Interviewer: How does an antibody grip a greasy patch of helix bordered by acidic side chains? That is the problem posed by this site on the HPr-rel-A system PqqD family protein from Candidatus Accumulibacter.

The target is: MTRLLYRQLGDGAVVFDTANWHTHILTPAAAVIFEVFAEAGNGDAIAESRALELLREELDVDPGSPEMQQVLRSLQEMGMLAG

The starting antibody Fv is: VH: QVQLQQSGPRLVRPSQTLSLTCAISGDSVSSTSAAWSWIRQSPSRGLEWLGRTLYKDSWKNDYAVSVKSRITVNPDTSRNQFTLQLNSVTPEDTALYYCARGVRRKDYLLTEFDYWGQGTLVTVSS VL: QSALTQPASVSGSPGQSITISCTGTSSDDLLINAVSWYQQHPDKAPKVLLYEATKRASGVSSRFSGSKSGNTASLTISGLQAEDQADYHCSSRAGPHTWVFGGGTKLTVL

The two are predicted to dock like this:
């Protein structure tokens, strides 16, 4: 059941997606978001509404910024977001 | 009222292990609302977070990349304290060492260091 | 490796306002990270002033305020007093499991 292989790399991370054989290099900020969403989902994808709530309330982040939209798109491609 | 009291030697020779202890009063080292950190300060590098120990379902340790190969932070629930061990020290490890409580706000992501020990100046010299 | 940049020093006269900046080295370092600020007088441990970029710690004067915009956080001290002369440090998450401090700013009250 482990689609994503996650390893720390410095203050960031590397993720290997076994479903499509893609490697993602995560900046420190993206790695924080990855771990927040992974913990909230407890192994399952989380709803987009829950993801937006976590960004605004837990991380004090504007989900609409171009940088954050790119991170969210990557996480969606990895199967971390539902719907 | 939370207080952190540090103890340990002030002089360590190169290649030896630096060991410090931080005793906690007014809180528990196993508190799920806190994480217990070591932070050092030197003129050349300023404040530098080294690592922490915390209880979340089990004891967890997190260490700064720069010292990860040499550092150990251990809780001691029976004495309500936590310790720092830094192996293979060099003169670059000379610094004022602090222990600090990190507040765990919201799940696991937010921390500020709201209580600090008095500081221990450790000199690494032959 | 994540780092936080602060000016080395800043000065002001009693009664004036000053601002100290804290900028991430990567363009997104502070977009997702809460920032805390610490005051440190000589021979004393740091004391937390602000957390979550803007919130004052218990007992901290309203003369201290904070903001964050993009990759820069700021600490503003209004109504400068002699006792505000100290070092000021910002801190933020460096990664999921690590923290970092800025290089510190020496405030001189002239």

Designer: Every structure and outcome here is a prediction, with no measurement behind it. Numbering runs sequentially along each chain; antibody residues are marked heavy or light, and the rest are the target's. The light chain covers the patch around V32, while heavy CDR-H3 reaches V36, E58 and L59.

Interviewer: Could light I32F, in CDR-L1, boost binding?

Designer: No, predicted binding stays level. Phenylalanine keeps isoleucine's contacts with A29, V32, I33 and V61 and trades M68 for L59, while light R93 leaves V32. It looks like an even hydrophobic exchange, and the start remains the current lead.

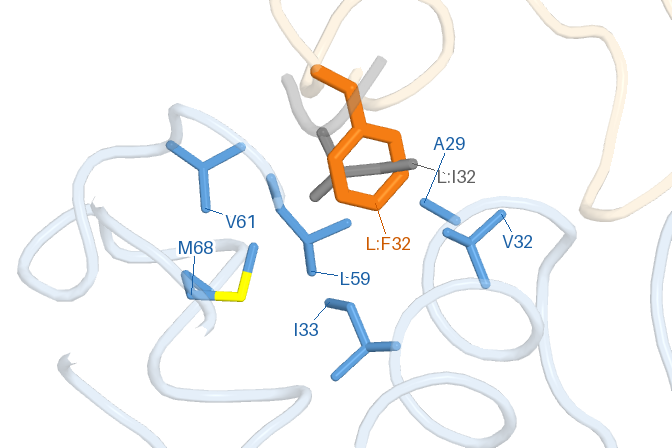
Light I32F near V32, L59 and M68, with the old side chain gray, the new one orange and target residues blue. Throughout, dashed lines are the polar contacts of just the one model drawn; the discussion ignores those that don't recur across predictions.

Interviewer: Would ordering light P96E, in CDR-L3, give me a better binder?

Designer: No, the prediction is a far worse one. Proline rests against A31, V32 and E35. The mutant has no reliable pose, so repulsion between glutamate and E35 is only an inference.

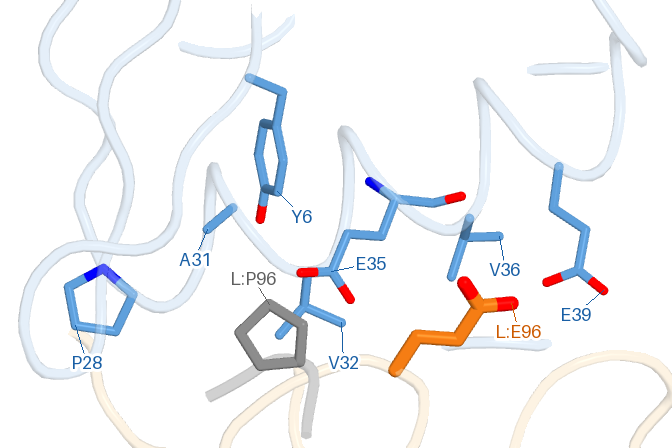
Light P96E beside A31, V32 and E35.

Interviewer: Does heavy L109Y, in CDR-H3, tighten or loosen the modelled complex?

Designer: Neither. Tyrosine leans on L59 as leucine does, and light R93 loses V32. The larger ring finds no additional partner.

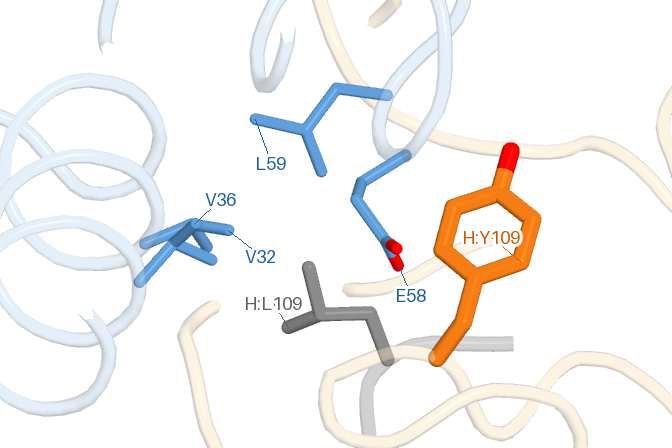
Heavy L109Y with V36, E58 and L59.

Interviewer: Is binding diminished with light D28N and L31N together in CDR-L1?

Designer: Yes, predicted binding falls sharply. In the current lead, light D28 hydrogen-bonds to T27 and touches A29, while light L31 lies against E67. The mutant cannot be placed confidently. Losing leucine's nonpolar surface may matter, but either mutation could be responsible.

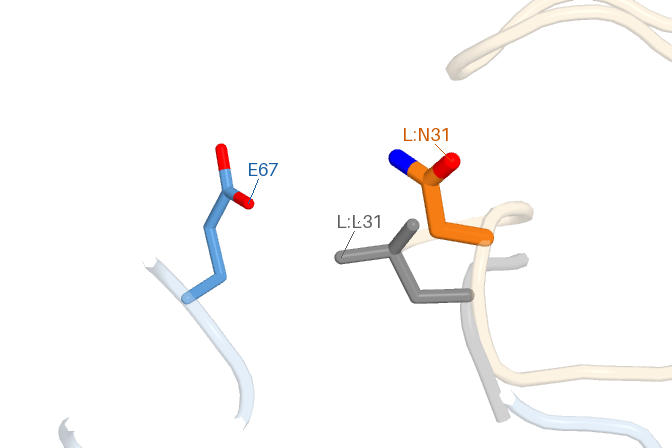
Light L31N beside E67.

Interviewer: Would light P96A bind better or worse than the current lead?

Designer: About the same, in the model. Alanine gives up A31 and V32 but still touches E35, adding a hydrogen bond from its backbone. The pose shifts: heavy K56 loses its E39 salt bridge, heavy V65 leaves G10, light H97 moves a hydrogen bond from E35 to E39, and heavy D107's backbone bonds to E58. Gains and losses seem to cancel.

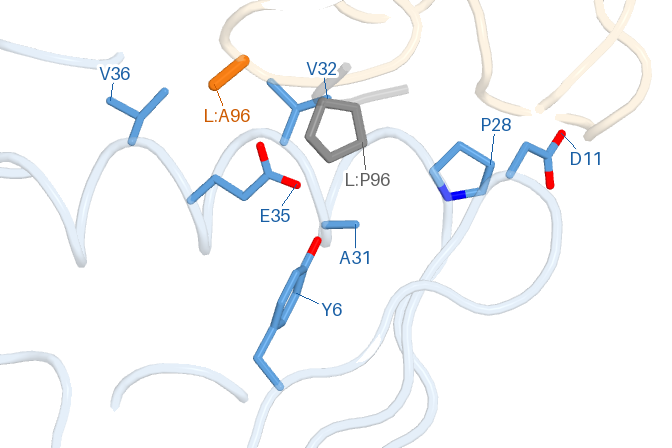
Light P96A with A31, V32 and E35.

Interviewer: Could light I32F plus light A94N, in CDR-L3, strengthen binding?

Designer: No, binding is expected to drop. Phenylalanine loses M68, and asparagine only grazes D11, where alanine grazes both D11 and P28. Among other changes, light T98 loses its D11 hydrogen bond and light E52 nears the similarly charged D60. Since light I32F alone is neutral, I suspect the asparagine or the combination.

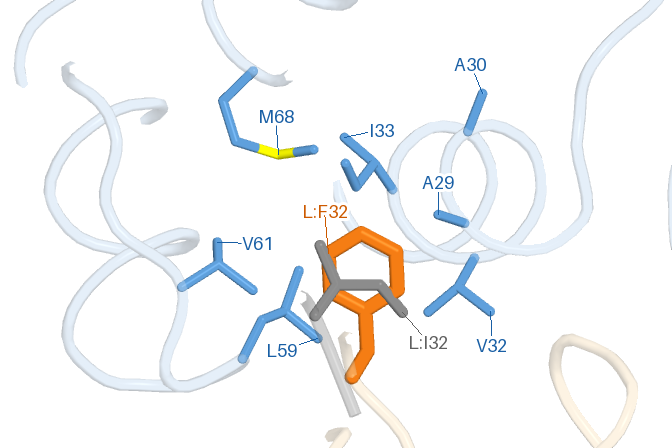
Light I32F among A29, V32, I33, V61 and M68.

Interviewer: Would heavy Y108N with L109F, both in CDR-H3, make a better binder?

Designer: No, an equivalent one by prediction. Asparagine abandons tyrosine's packing on V36 and E39 and its hydrogen bonds to the backbone of E35 and V36. Phenylalanine keeps L59 and picks up V36, perhaps compensating.

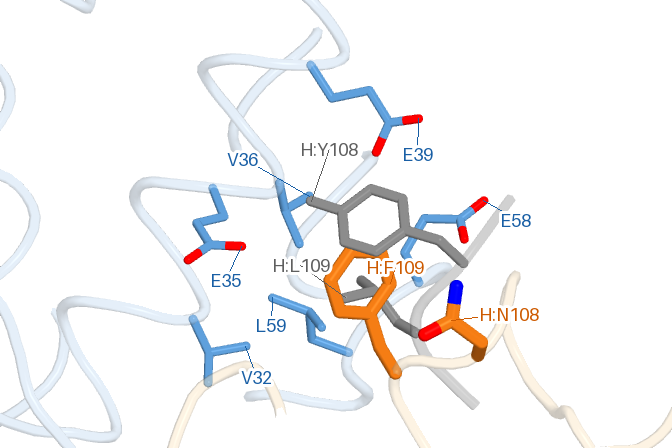
Heavy Y108N and L109F near V36, E39 and L59.

Interviewer: In the model, does light D28M tighten or loosen the complex?

Designer: Neither. Methionine loses aspartate's hold on T27 and A29, and packing elsewhere on A29, E58 and L59 thins. The T27 hydrogen bond therefore appears dispensable.

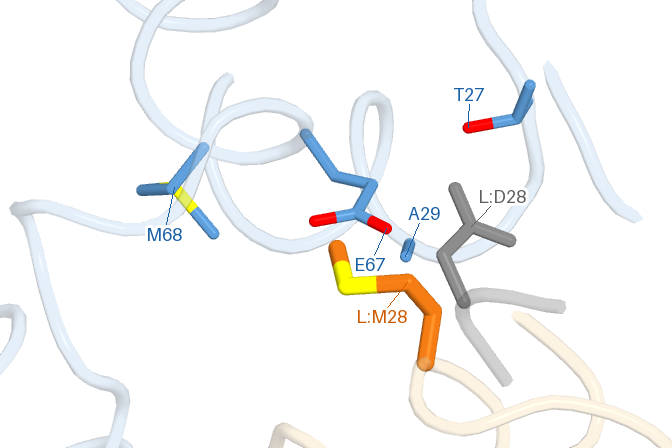
Light D28M with T27 and A29.

Interviewer: Is binding diminished in the design with light L31F and A34S, both in CDR-L1?

Designer: No, predicted binding is enhanced, and this becomes the current lead. Where leucine touches E67, phenylalanine lies against P28 and A29. Neighboring light L30 gains A29, V32 and L59, although light I32 loses A29 and light R93 loses V32. The loop may cover the hydrophobic patch better. Light position 34 makes no lasting target contact either way, but serine could help indirectly, so credit stays with the pair.

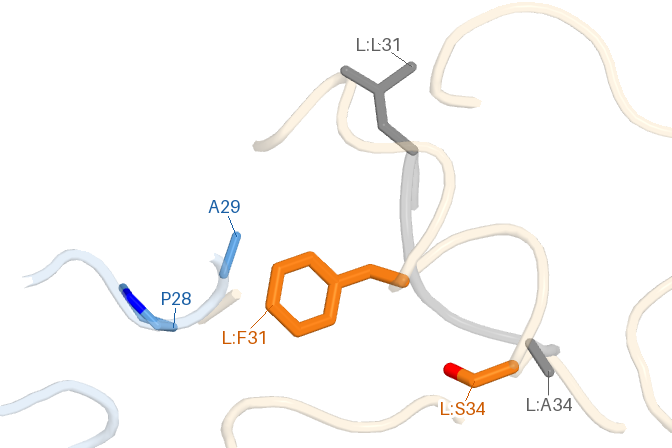
Light L31F and A34S with P28 and A29, the old binder laid onto the new pose.

Interviewer: Would adding light P96L make it bind better or worse?

Designer: Worse, the model says. Leucine keeps V32 and E35 and swaps A31 for V36. Light H97 lets go of E35, and heavy K56 loses its E39 salt bridge. The extra bulk may disturb these polar contacts.

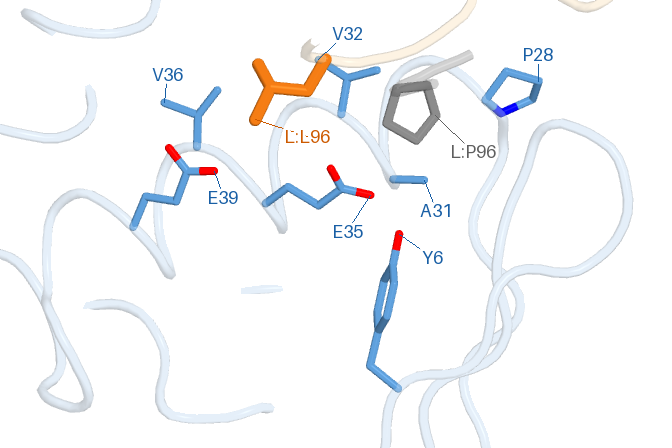
Light P96L among A31, V32, E35 and V36.

Interviewer: Could pairing light P96L with heavy K56Q, in CDR-H2, boost binding?

Designer: No, computed binding is reduced. Glutamine loses lysine's bridge to E39 and finds no replacement, while leucine again reaches V36 and light H97 again loses E35. Light P96L fares worse even alone, so glutamine's own cost is unclear.

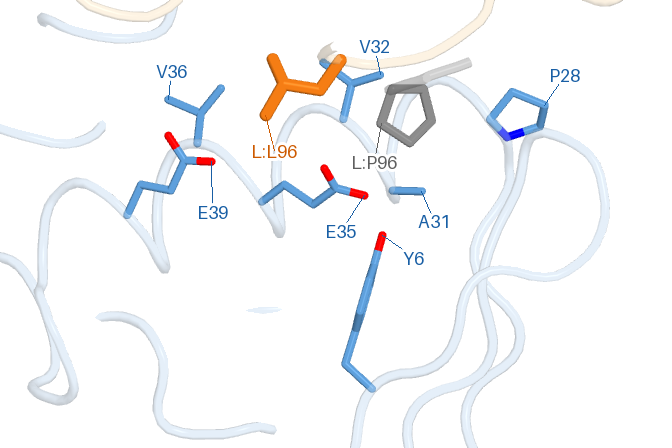
Light P96L near V32, E35, V36 and E39.

Interviewer: Would ordering heavy D107K, in CDR-H3, give me a better binder than I have now?

Designer: Yes, a better predicted binder, and it becomes the current lead. Aspartate has no stable target contact, whereas lysine's backbone hydrogen-bonds to E58. Heavy K106 gains a salt bridge with D60, and heavy Y108 gains packing on A40 and L54. Reversing the charge plausibly lets the loop settle against this acidic stretch, even though lysine sits near the positive R50.

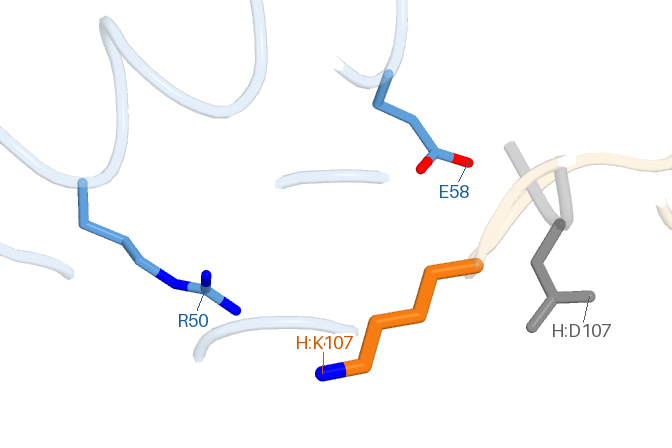
Heavy D107K with R50 and E58.

Interviewer: Does heavy L109N with light L30M, in CDR-L1, tighten or loosen the complex?

Designer: The pair loosens the modelled complex. Heavy L109 by now packs against V36 and E58, with a backbone hydrogen bond to E58; asparagine keeps none of that. Methionine retains A29, V32 and I33 and adds V61. The heavy mutation looks the likelier cause, though it is not isolated.

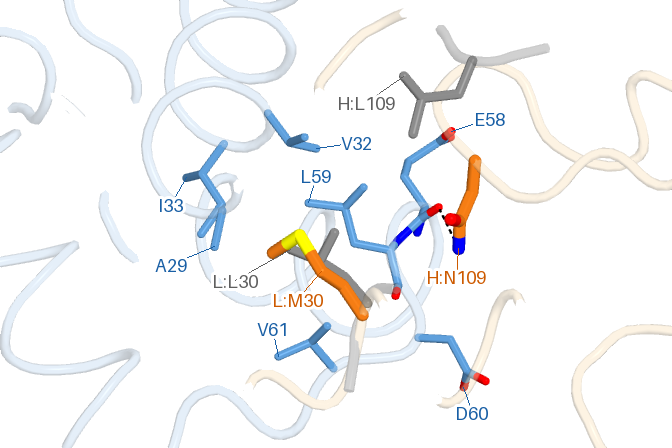
Heavy L109N and light L30M near A29, V32, E58 and V61.

Interviewer: Is binding diminished by heavy Y108I?

Designer: No, it is predicted to hold level, so the current lead stays. Isoleucine loses A40, L54 and the R50 hydrogen bond, but keeps V36, E39 and E58, including the backbone bond. Light N33 and H97 gain contacts with L59 and Q8 respectively. The aromatic ring seems optional.

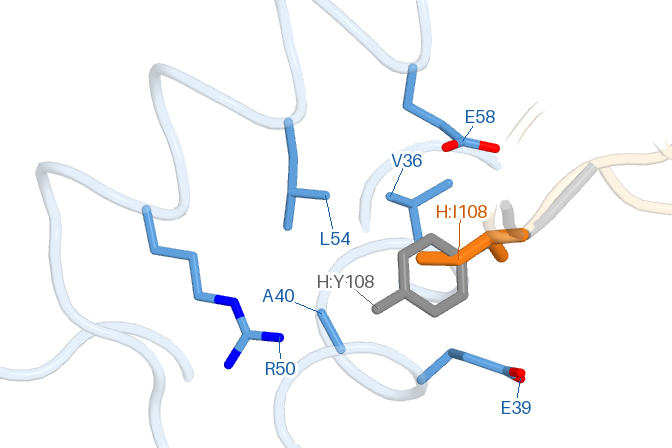
Heavy Y108I among V36, E39, R50 and E58.

Interviewer: Would light P96S bind better or worse than the current lead?

Designer: Worse, by prediction. Serine keeps V32 and E35 and even hydrogen-bonds to E35, but loses A31. A hydroxyl apparently cannot replace proline's nonpolar fit.

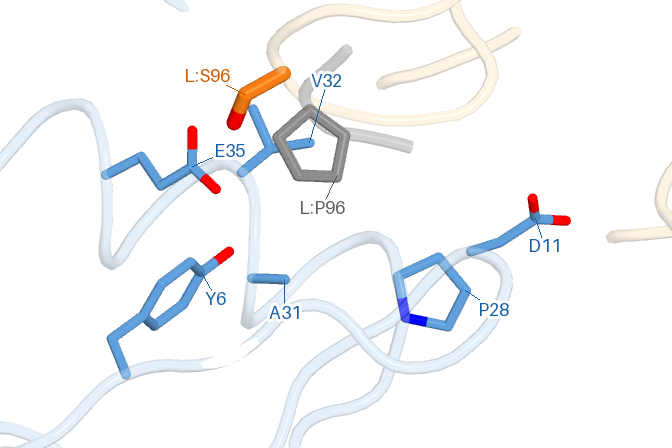
Light P96S beside A31, V32 and E35.

Interviewer: Could light F31Y boost binding?

Designer: No, it is expected to reduce binding. Tyrosine keeps phenylalanine's packing on P28 and A29 and adds a hydrogen bond to the A29 backbone. The contacts do not explain the decline.

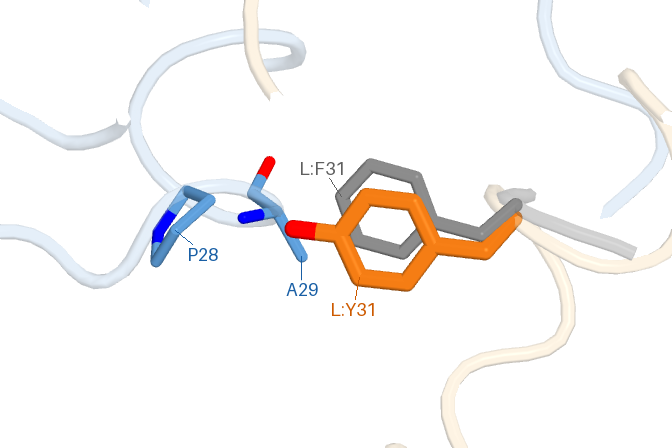
Light F31Y with P28 and A29.

Interviewer: Would light P96N give me a better binder?

Designer: No, a far worse one in the model. Asparagine only brushes E35, losing proline's seat on A31 and V32. The pose shifts, separating light F31 from P28 and heavy V65 from G10, and breaking light H97's bond to E35. A polar side chain again seems ill suited here.

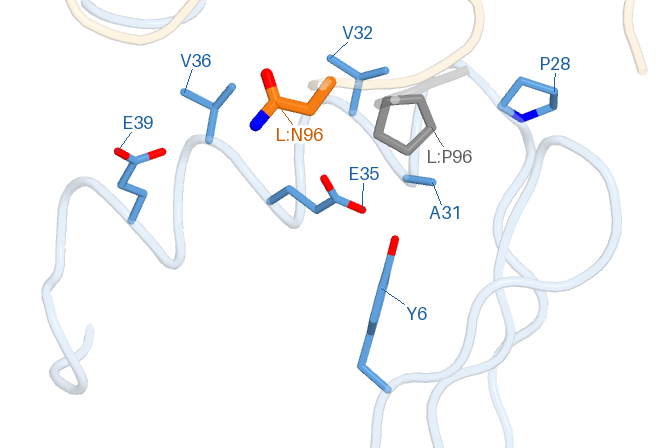
Light P96N near P28, A31, V32 and E35.

Interviewer: Which design comes out best overall?

Designer: The one carrying light L31F, light A34S and heavy D107K. It is predicted to bind far better than the start, with moderate confidence in the interface.

Its sequence is: VH: QVQLQQSGPRLVRPSQTLSLTCAISGDSVSSTSAAWSWIRQSPSRGLEWLGRTLYKDSWKNDYAVSVKSRITVNPDTSRNQFTLQLNSVTPEDTALYYCARGVRRKKYLLTEFDYWGQGTLVTVSS VL: QSALTQPASVSGSPGQSITISCTGTSSDDLFINSVSWYQQHPDKAPKVLLYEATKRASGVSSRFSGSKSGNTASLTISGLQAEDQADYHCSSRAGPHTWVFGGGTKLTVL

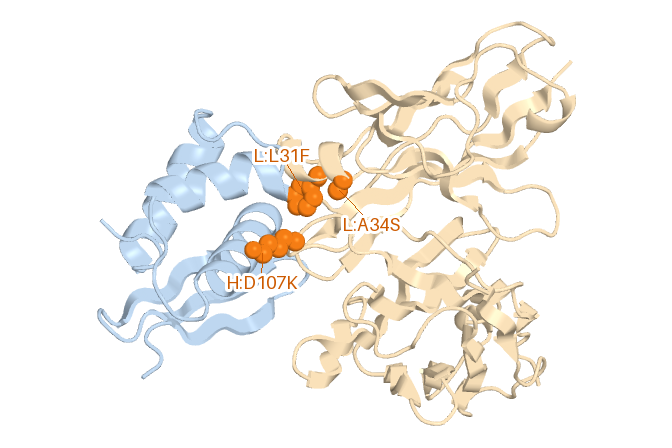
The whole final complex, target pale blue and binder pale orange, with side chains that differ from the start as orange spheres.

Interviewer: So what does this target want from a binder?

Designer: The predictions favor nonpolar cover from P28 to I33, supplied by light L30 and F31, here accompanied by light S34. At light 96 they favor something compact and nonpolar: proline, with alanine tolerated in the starting design.

Along the acidic edge, they favor lysine over aspartate at heavy 107, with heavy K106 bridging to D60. Heavy 108 and 109 accept some substitutions, apparently provided 109 stays large and hydrophobic. Heavy K56 and light H97 add polar links to E39 and E35.

Avoid polar, acidic or bulky residues at light 96 and tyrosine at light 31. Be wary of asparagine at light 31, light 94 and heavy 109, though each appears only in a paired mutation. On this surface, an extra hydrogen bond does not guarantee better predicted binding.